Swaps in a minibinder against a fungal enoyl-CoA hydratase/isomerase

The target is enoyl-CoA hydratase/isomerase from Trichosporon asahii var. asahii.

Target sequence: MPEHVRVAQTDDEVWMVFMNSEPNNQLTAEFIGQLNGALDNVEQQWKDAGSKGGALVITSQIPKSFSAGIAEADSKDTKFINEVFEPLKTRLLTYPLVTIAAINGDALGAGFLLALLCDHRTIHSSKGTYSLQDAVLGHSIPDILKVMMKDAKAAEDTAGGKVWSTDDLYDAGLVEEVIDNGGMNLGMLGERSGEIAAEKGEASADGKHGKSKLQKFKDVLSKVKGKL

Starting binder: SRPKSVLFFDKDGKSVYVLRKRRDDDGDPVVNLYEATDDGEPEYIIDSSDEDEVYDVLSSLVDPESYNIRDFIIRLFER

This is the structural model for those sequences.
Amino acid sequence: MPEHVRVAQTDDEVWMVFMNSEPNNQLTAEFIGQLNGALDNVEQQWKDAGSKGGALVITSQIPKSFSAGIAEADSKDTKFINEVFEPLKTRLLTYPLVTIAAINGDALGAGFLLALLCDHRTIHSSKGTYSLQDAVLGHSIPDILKVMMKDAKAAEDTAGGKVWSTDDLYDAGLVEEVIDNGGMNLGMLGERSGEIAAEKGEASADGKHGKSKLQKFKDVLSKVKGKL
Amino acid sequence: SRPKSVLFFDKDGKSVYVLRKRRDDDGDPVVNLYEATDDGEPEYIIDSSDEDEVYDVLSSLVDPESYNIRDFIIRLFER
């Protein structure tokens, strides 16, 4: 089986997950399975280290692509969405470590949603494309975006398929830093994202981050159910 | 104290190597090099204060046209 995901601890409280499913990190069932496995491995290592502050960085080894999202056929398959994609979404929303998406290239559809579901984002200065496009990923997505993006206008535009540029994301406060290292590899993006992750992870004391995220997720679901 | 971790690919873009700088009991820089894995257990390659050893290992792992390894080693071993 090809390895699509690799994991490394890069600092005492920072773990990195490296996506490498050619050609563009399309979110297949196999790839999502390996992503979930990586998330479980990192959480276990974090627990073994005492459940102190901690951060996880998700990034891509595929040049110019963070993730192309879910294939059209799978996006129309209710079983795939509910049984494969939804658990990953929930896992990220409730993850006990601080999460950072280090966006190295294009993030499309569910691929962009992955980045938005993280607590924070860093981005390479390349001129990639970032959009949910017209992906239908669940009726709760607009409300989740409002919580995660902390900007109702940005959340509405994104849910409507807005195509973001790197500059737009930075100007909207959606990325922590634009990283320019000339030419694309994991070097400077990974290193700087790890430094930011360490700072964010230290601010999130020993497991309280996960409880706070879970409470926010429950609150969003309660509001949505009350209006449905 | 810089860099703490440096990530790079081999020639095929398949492996991810991590360099962490630490200091020994005397305050001298030591470089720990390991590879990221699918199960999260690092494959340790070196833990060395020897610039020539680190240079030789890195030269076997990365494309020298993609990196200036010598300059990188100098920065890693600055006190």
């Amino acid at each position: 089986m090809p390895e699509h995901v690799r994991v490394a601890q890069t600092d005492d409280e920072v773990w990195m997950v490296f996506m490498n499913s050619e050609p563009n990190n399309q979110l297949t069932a196999e790839f999502i399975g390996q992503l979930n496995g990586a998330l479980d491995n990192v959480e276990q290592q974090w627990k073994d280290a005492g459940s102190k502050g901690g951060a996880l960085v998700i990034t891509s080894q595929i040049p110019k692509s963070f993730s192309a999202g879910i294939a059209e056929a799978d996006s129309k398959d209710t079983k795939f969405i509910n049984e494969v994609f939804e658990p990953l979404k929930t896992r990220l929303l409730t993850y006990p470590l601080v999460t950072i998406a280090a966006i190295n290239g294009d993030a499309l559809g569910a691929g962009f949603l992955l980045a938005l579901l993280c607590d924070h984002r860093t981005i390479h200065s390349s001129k990639g494309t970032y959009s949910l496009q017209d992906a239908v990923l669940g009726h709760s997505i607009p409300d989740i975006l409002k919580v995660m993006m902390k900007d109702a206008k940005a959340a509405e535009d994104t849910a409507g398929g807005k195509v973001w540029s790197t500059d737009d994301l930075y100007d909207a406060g959606l990325v922590e830093e634009v990283i320019d290292n000339g030419g694309m590899n994991l070097g400077m993006l990974g290193e700087r994202s790890g430094e930011i992750a360490a700072e964010k992870g230290e601010a999130s004391a020993d497991g309280k981050h996960g409880k706070s995220k879970l409470q926010k997720f429950k609150d969003v679901l309660s509001k949505v159910k009350g209006k449905l | 104290s810089r860099p703490k971790s440096v990530l790079f690919f081999d020639k095929d873009g398949k492996s991810v190597y991590v360099l962490r700088k630490r200091r020994d009991d005397d305050g001298d820089p030591v470089v720990n090099l390991y590879e990221a894995t699918d199960d999260g257990e690092p494959e340790y390659i070196i833990d060395s204060s020897d610039e020539d050893e680190v240079y030789d290992v890195l030269s076997s792992l990365v494309d020298p046209e993609s990196y200036n390894i010598r300059d990188f080693i100098i920065r890693l071993f600055e006190r």

None of these binders has been made or assayed; all structures and effects on binding are computed predictions.

Mutant 1. Q: The starting binder is our reference, the design to beat. Its loop residue Lys14 only grazes the target's Arg6, Asn20 and Gln61. Is K14R likely to improve, impair or maintain binding? A: Likely to maintain it, so the reference stays. Arg14 hydrogen-bonds through its backbone to Arg6 and Gln61, and the binder's Arg75 gains a salt bridge with the target's Glu191, to no net benefit.

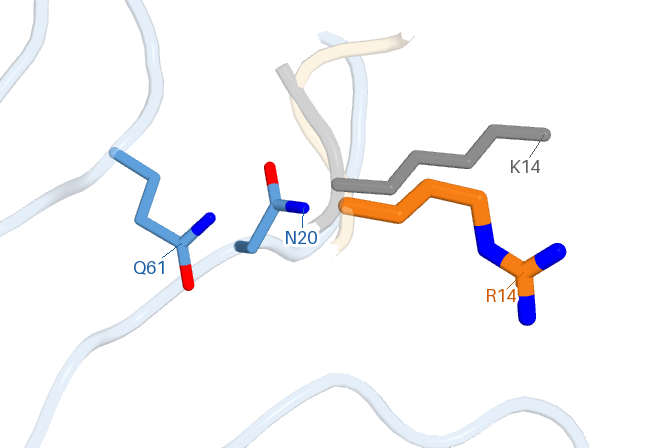
K14R beside target Asn20 and Gln61, with the old side chain gray, the new one orange and target residues blue. Only one of the repeated predictions is pictured each time, with dashes for its possible hydrogen bonds; the text goes by what most predictions agree on, which may be fewer bonds.

Mutant 2. Q: In the binder's loops, Lys4 brushes the target's Asp11 and Glu191, while Ala36 rests on Ala8 and Phe18 and hydrogen-bonds through its backbone to Arg6. Does K4R+A36S hurt predicted binding? A: Yes, badly, and no reliable bound arrangement emerges. A hydroxyl may be unwelcome in alanine's nonpolar niche, but we cannot separate the two swaps.

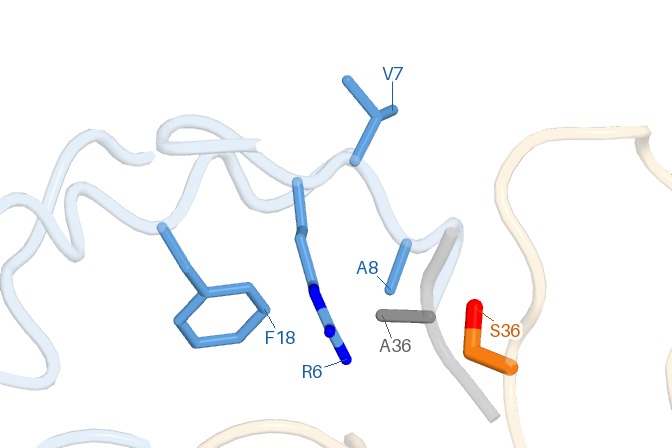
A36S with target Arg6, Val7, Ala8 and Phe18.

Mutant 3. Q: Val16, on the binder's second strand, lies against the target's Phe18 and Gln61. Does V16E make the binder less effective in the model? A: Yes, far less, and its placement becomes uncertain. Burying a carboxylate against an aromatic ring probably costs water contacts that nothing replaces.

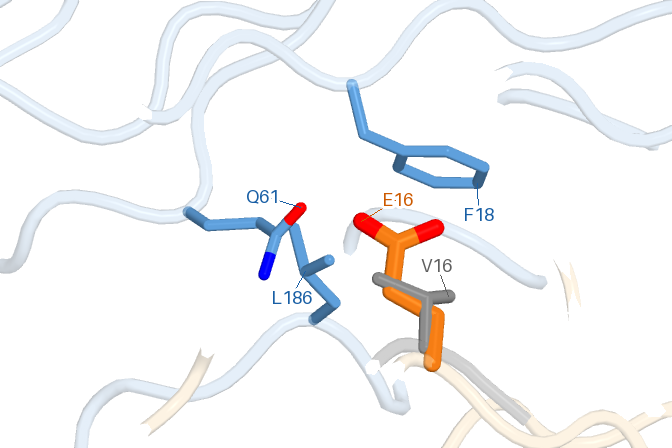
V16E, laid onto the earlier design's pose, with target Phe18, Gln61 and Leu186.

Mutant 4. Q: Phe9, on the binder's first strand, contacts the target's Gln61 and Leu186; Val18, on the second, contacts Thr10. True or false: F9Y+V18F changes predicted binding very little. A: False; it deteriorates sharply, leaving no trustworthy complex. Both swaps add bulk, so crowding is plausible, though either could be responsible.

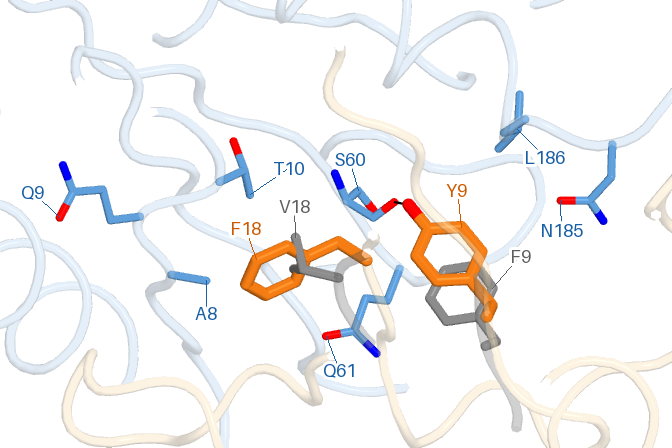
F9Y+V18F with target Ala8, Gln9, Thr10, Gln61 and Leu186.

Mutant 5. Q: The binder's loop residue Tyr67 makes only glancing contact with the target's Asn185. Would you expect Y67F to hurt or help binding? A: It is predicted to hurt. Phe67 skims Asn185 just as tyrosine does, so the contacts do not explain the loss. Perhaps the hydroxyl helps hold the binder's own shape.

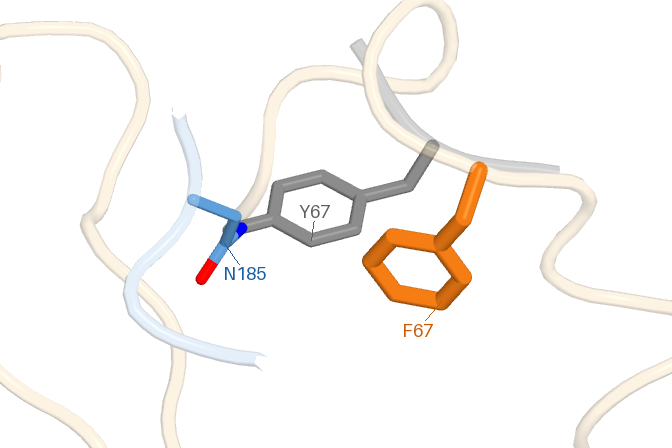
Y67F next to target Asn185.

Mutant 6. Q: Return to the binder's Ala36, seated on the target's Ala8 and Phe18. Estimate whether A36F improves, impairs or maintains binding. A: It likely impairs binding severely, and the model cannot settle on a complex. Phenylalanine is nonpolar too, but a space that suits a methyl group probably cannot hold a ring.

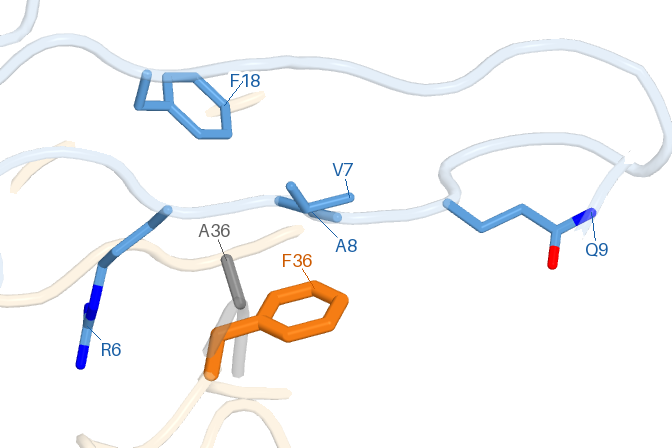
A36F with target Arg6, Val7, Ala8, Gln9 and Phe18.

Mutant 7. Q: The reference still has Tyr67, at the fringe of the target's Asn185. Does Y67L hurt predicted binding? A: Yes, much more than Y67F does, with no dependable docking. So faint a contact cannot account for that. Together, the two mutants suggest that ring and hydroxyl both matter, possibly within the binder's fold.

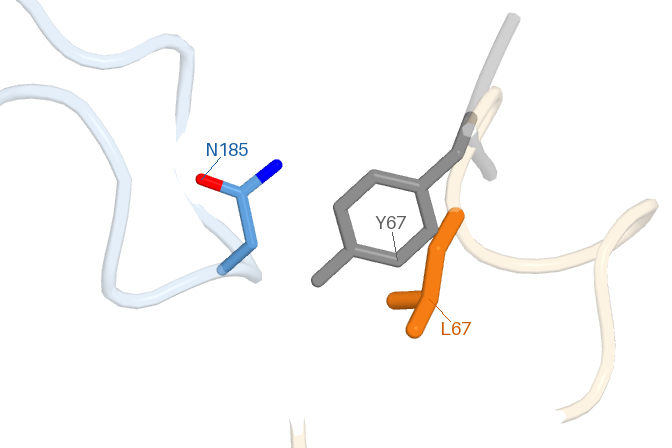
Y67L next to target Asn185.

Mutant 8. Q: The binder's loop residue Asp38 sits against the target's Glu3, like charge beside like charge. Is D38L predicted to make the binder less effective? A: No, more effective, and this becomes the reference. Leu38 still touches Glu3 and also reaches Val5 and Gln34. Elsewhere, the binder's Leu7 gains packing and a backbone hydrogen bond with the target's Glu191. The swap probably works by both removing repulsion and adding nonpolar contact.

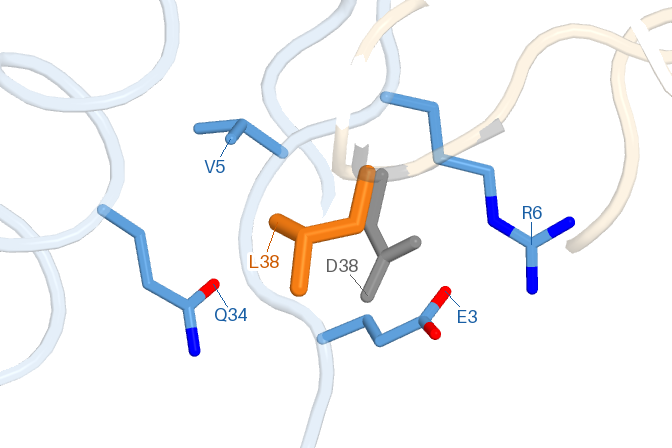
D38L with target Glu3, Val5, Arg6 and Gln34.

Mutant 9. Q: The binder's Val18 leans on the target's Thr10, and its loop residue Asp39 makes a backbone hydrogen bond to Asn41. True or false: V18I+D39N changes predicted binding very little. A: True, and neither swap is kept here. Ile18 extends to Ala8, Asn39 preserves the backbone bond, and the binder's Arg2 gains a salt bridge with the target's Glu202. The swaps may each be neutral, or they may cancel.

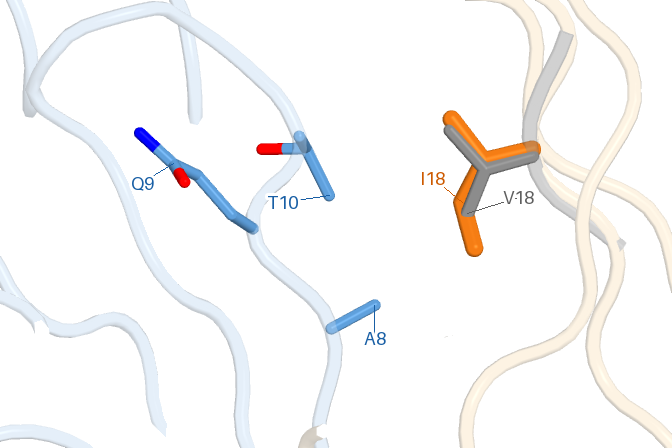
V18I with target Ala8, Gln9 and Thr10.

Mutant 10. Q: In the current reference, which carries Leu38, the backbone of Lys14 hydrogen-bonds to the target's Gln61. Does K14R hurt or help predicted binding now? A: Neither, so lysine stays. Arg14 makes the same bond, as we might expect of a contact that uses the backbone and not the side chain.

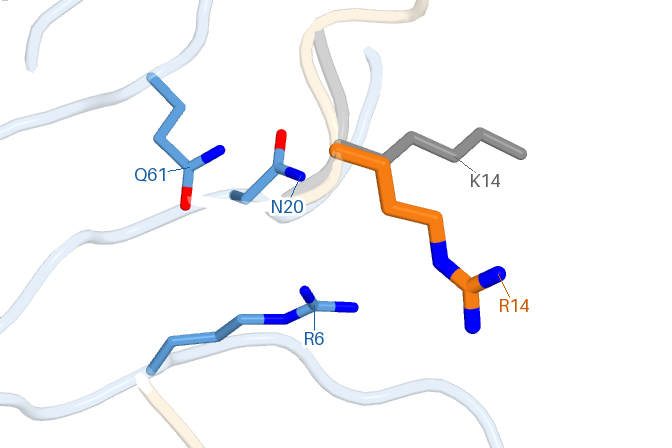
K14R with target Arg6, Asn20 and Gln61.

Mutant 11. Q: Ser5, on the binder's first strand, touches the target's Thr10 and hydrogen-bonds to its backbone; the binder's Val18 touches Thr10 too. Is S5T+V18I likely to improve, impair or maintain binding? A: Likely to improve it, and both swaps join Leu38 in the new reference. Thr5 keeps serine's contacts, and Ile18 adds the target's Ala8, which the binder's Ala36 gives up. Threonine's branching suits a strand, and isoleucine may fill the space better. Mutant 9 makes it tempting to credit Thr5, but neither swap is tried alone.

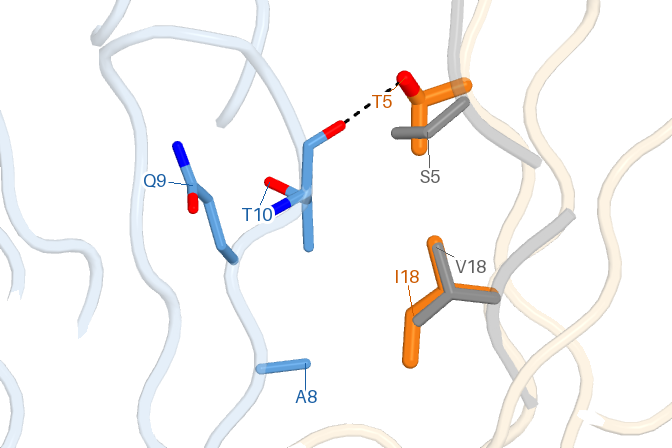
S5T+V18I with target Ala8, Gln9 and Thr10.

Mutant 12. Q: In the binder's loops, Ser15 lightly meets the target's Arg6 and Gln61, while Leu38 covers Glu3, Val5 and Gln34. Does S15V+L38D hurt predicted binding? A: Yes, greatly, and the binder's position is left in doubt. Aspartate presumably restores the repulsion with Glu3. Yet the starting binder docks with Asp38, so Val15 may share the blame.

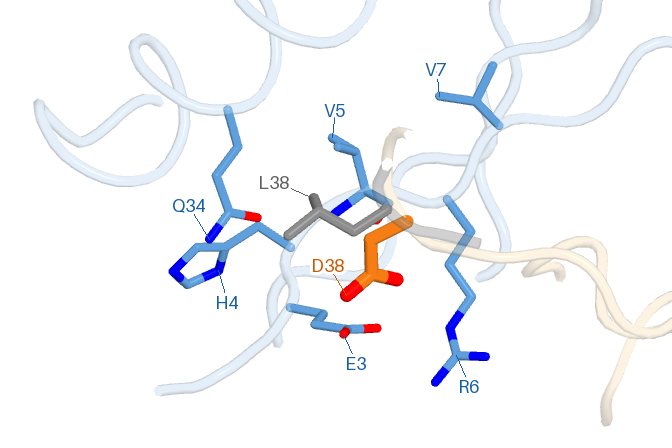
L38D, laid onto the earlier design's pose, with target Glu3, Val5, Arg6 and Gln34.

Mutant 13. Q: The binder's Ile18 nestles against the target's Ala8 and Thr10. Is I18R expected to make the binder less effective? A: Yes, far less, with no credible bound structure. Although the target's Asp11 is nearby, a long, charged side chain probably fits poorly where compact valine and isoleucine are accepted.

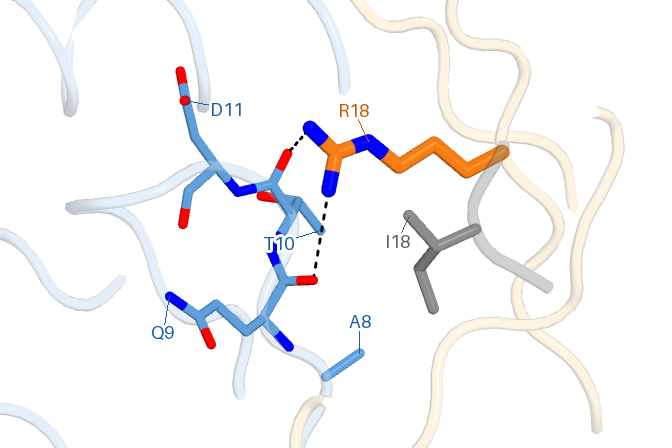
I18R with target Ala8, Gln9, Thr10 and Asp11.

Mutant 14. Q: The binder's Ala36 now rests on the target's Arg6 and Phe18. True or false: in this reference, A36F changes predicted binding very little. A: False; it again deteriorates steeply, and no convincing complex forms. The same result in two backgrounds strengthens the inference that there is no room for a ring.

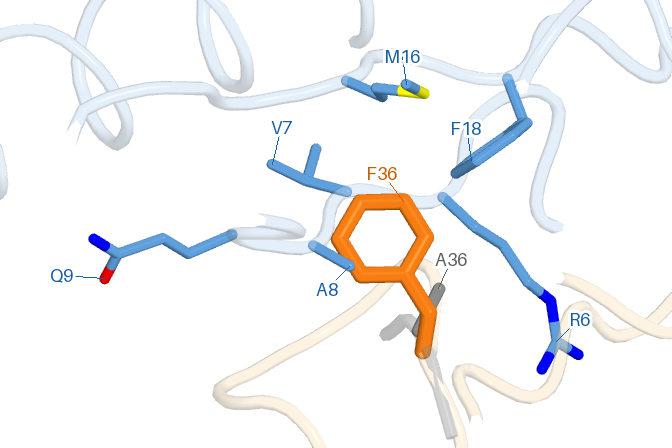
A36F, laid onto the earlier design's pose, with target Arg6, Ala8, Met16 and Phe18.

Mutant 15. Q: Leu7, on the binder's first strand, contacts the target's Phe18, Gly190 and Glu191, with a backbone hydrogen bond to the last. The binder's loop residue Glu41 just reaches Gln45. Does L7R+E41S hurt or help predicted binding? A: It hurts, so the reference stands. Arg7 touches Thr10, Met16, Gly190 and Glu191 and hydrogen-bonds to the backbone of the last two, but leaves Phe18. Ser41 makes no lasting contact. The binder also loses Val6's contact with Glu191, Lys14's bond to Gln61 and Ala36's contact with Arg6. The new hydrogen bonds may not repay the lost packing, though E41S could contribute.

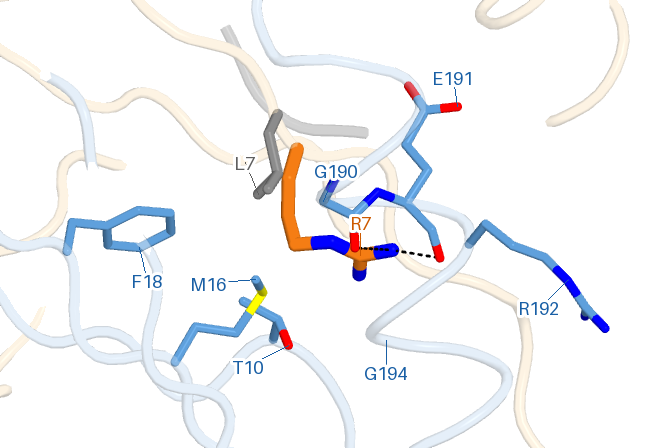
L7R with target Thr10, Met16, Phe18, Gly190 and Glu191.

The best design is mutant 11, carrying S5T+V18I+D38L. It is predicted to bind far better than the starting binder, with a confidently modelled interface.

Final binder: SRPKTVLFFDKDGKSVYILRKRRDDDGDPVVNLYEATLDGEPEYIIDSSDEDEVYDVLSSLVDPESYNIRDFIIRLFER

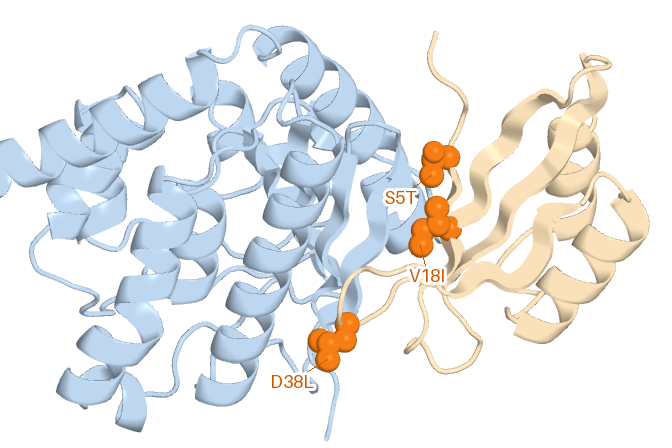
The final complex, with the target pale blue, the binder pale orange and the side chains that differ from the start as orange spheres.

What does this target want? The predictions favor a close nonpolar fit on its strands: binder Leu7, Val16 and a small Ala36 around the target's Phe18, Ile18 over Ala8 and Thr10, and Phe9 against Gln61 and Leu186. At binder position 38, beside the target's acidic Glu3, they prefer leucine to aspartate.

Polar contacts frame this core, though most go unprobed. The binder's Thr5 and Tyr34 bond to the target's backbone at Thr10 and Gln9, and its Thr37 pairs backbone to backbone with Val7. Its Arg20 forms salt bridges with the target's Asp11 and Asp12, and its Glu35 with Arg6. Binder position 14 takes lysine or arginine equally well.

The predictions argue against glutamate at binder position 16, arginine at 18, a ring at 36 and replacing Tyr67, however peripheral it looks. Arginine at 7, serine at 36, tyrosine at 9 and phenylalanine at 18 are also suspect, though each appears only alongside another swap.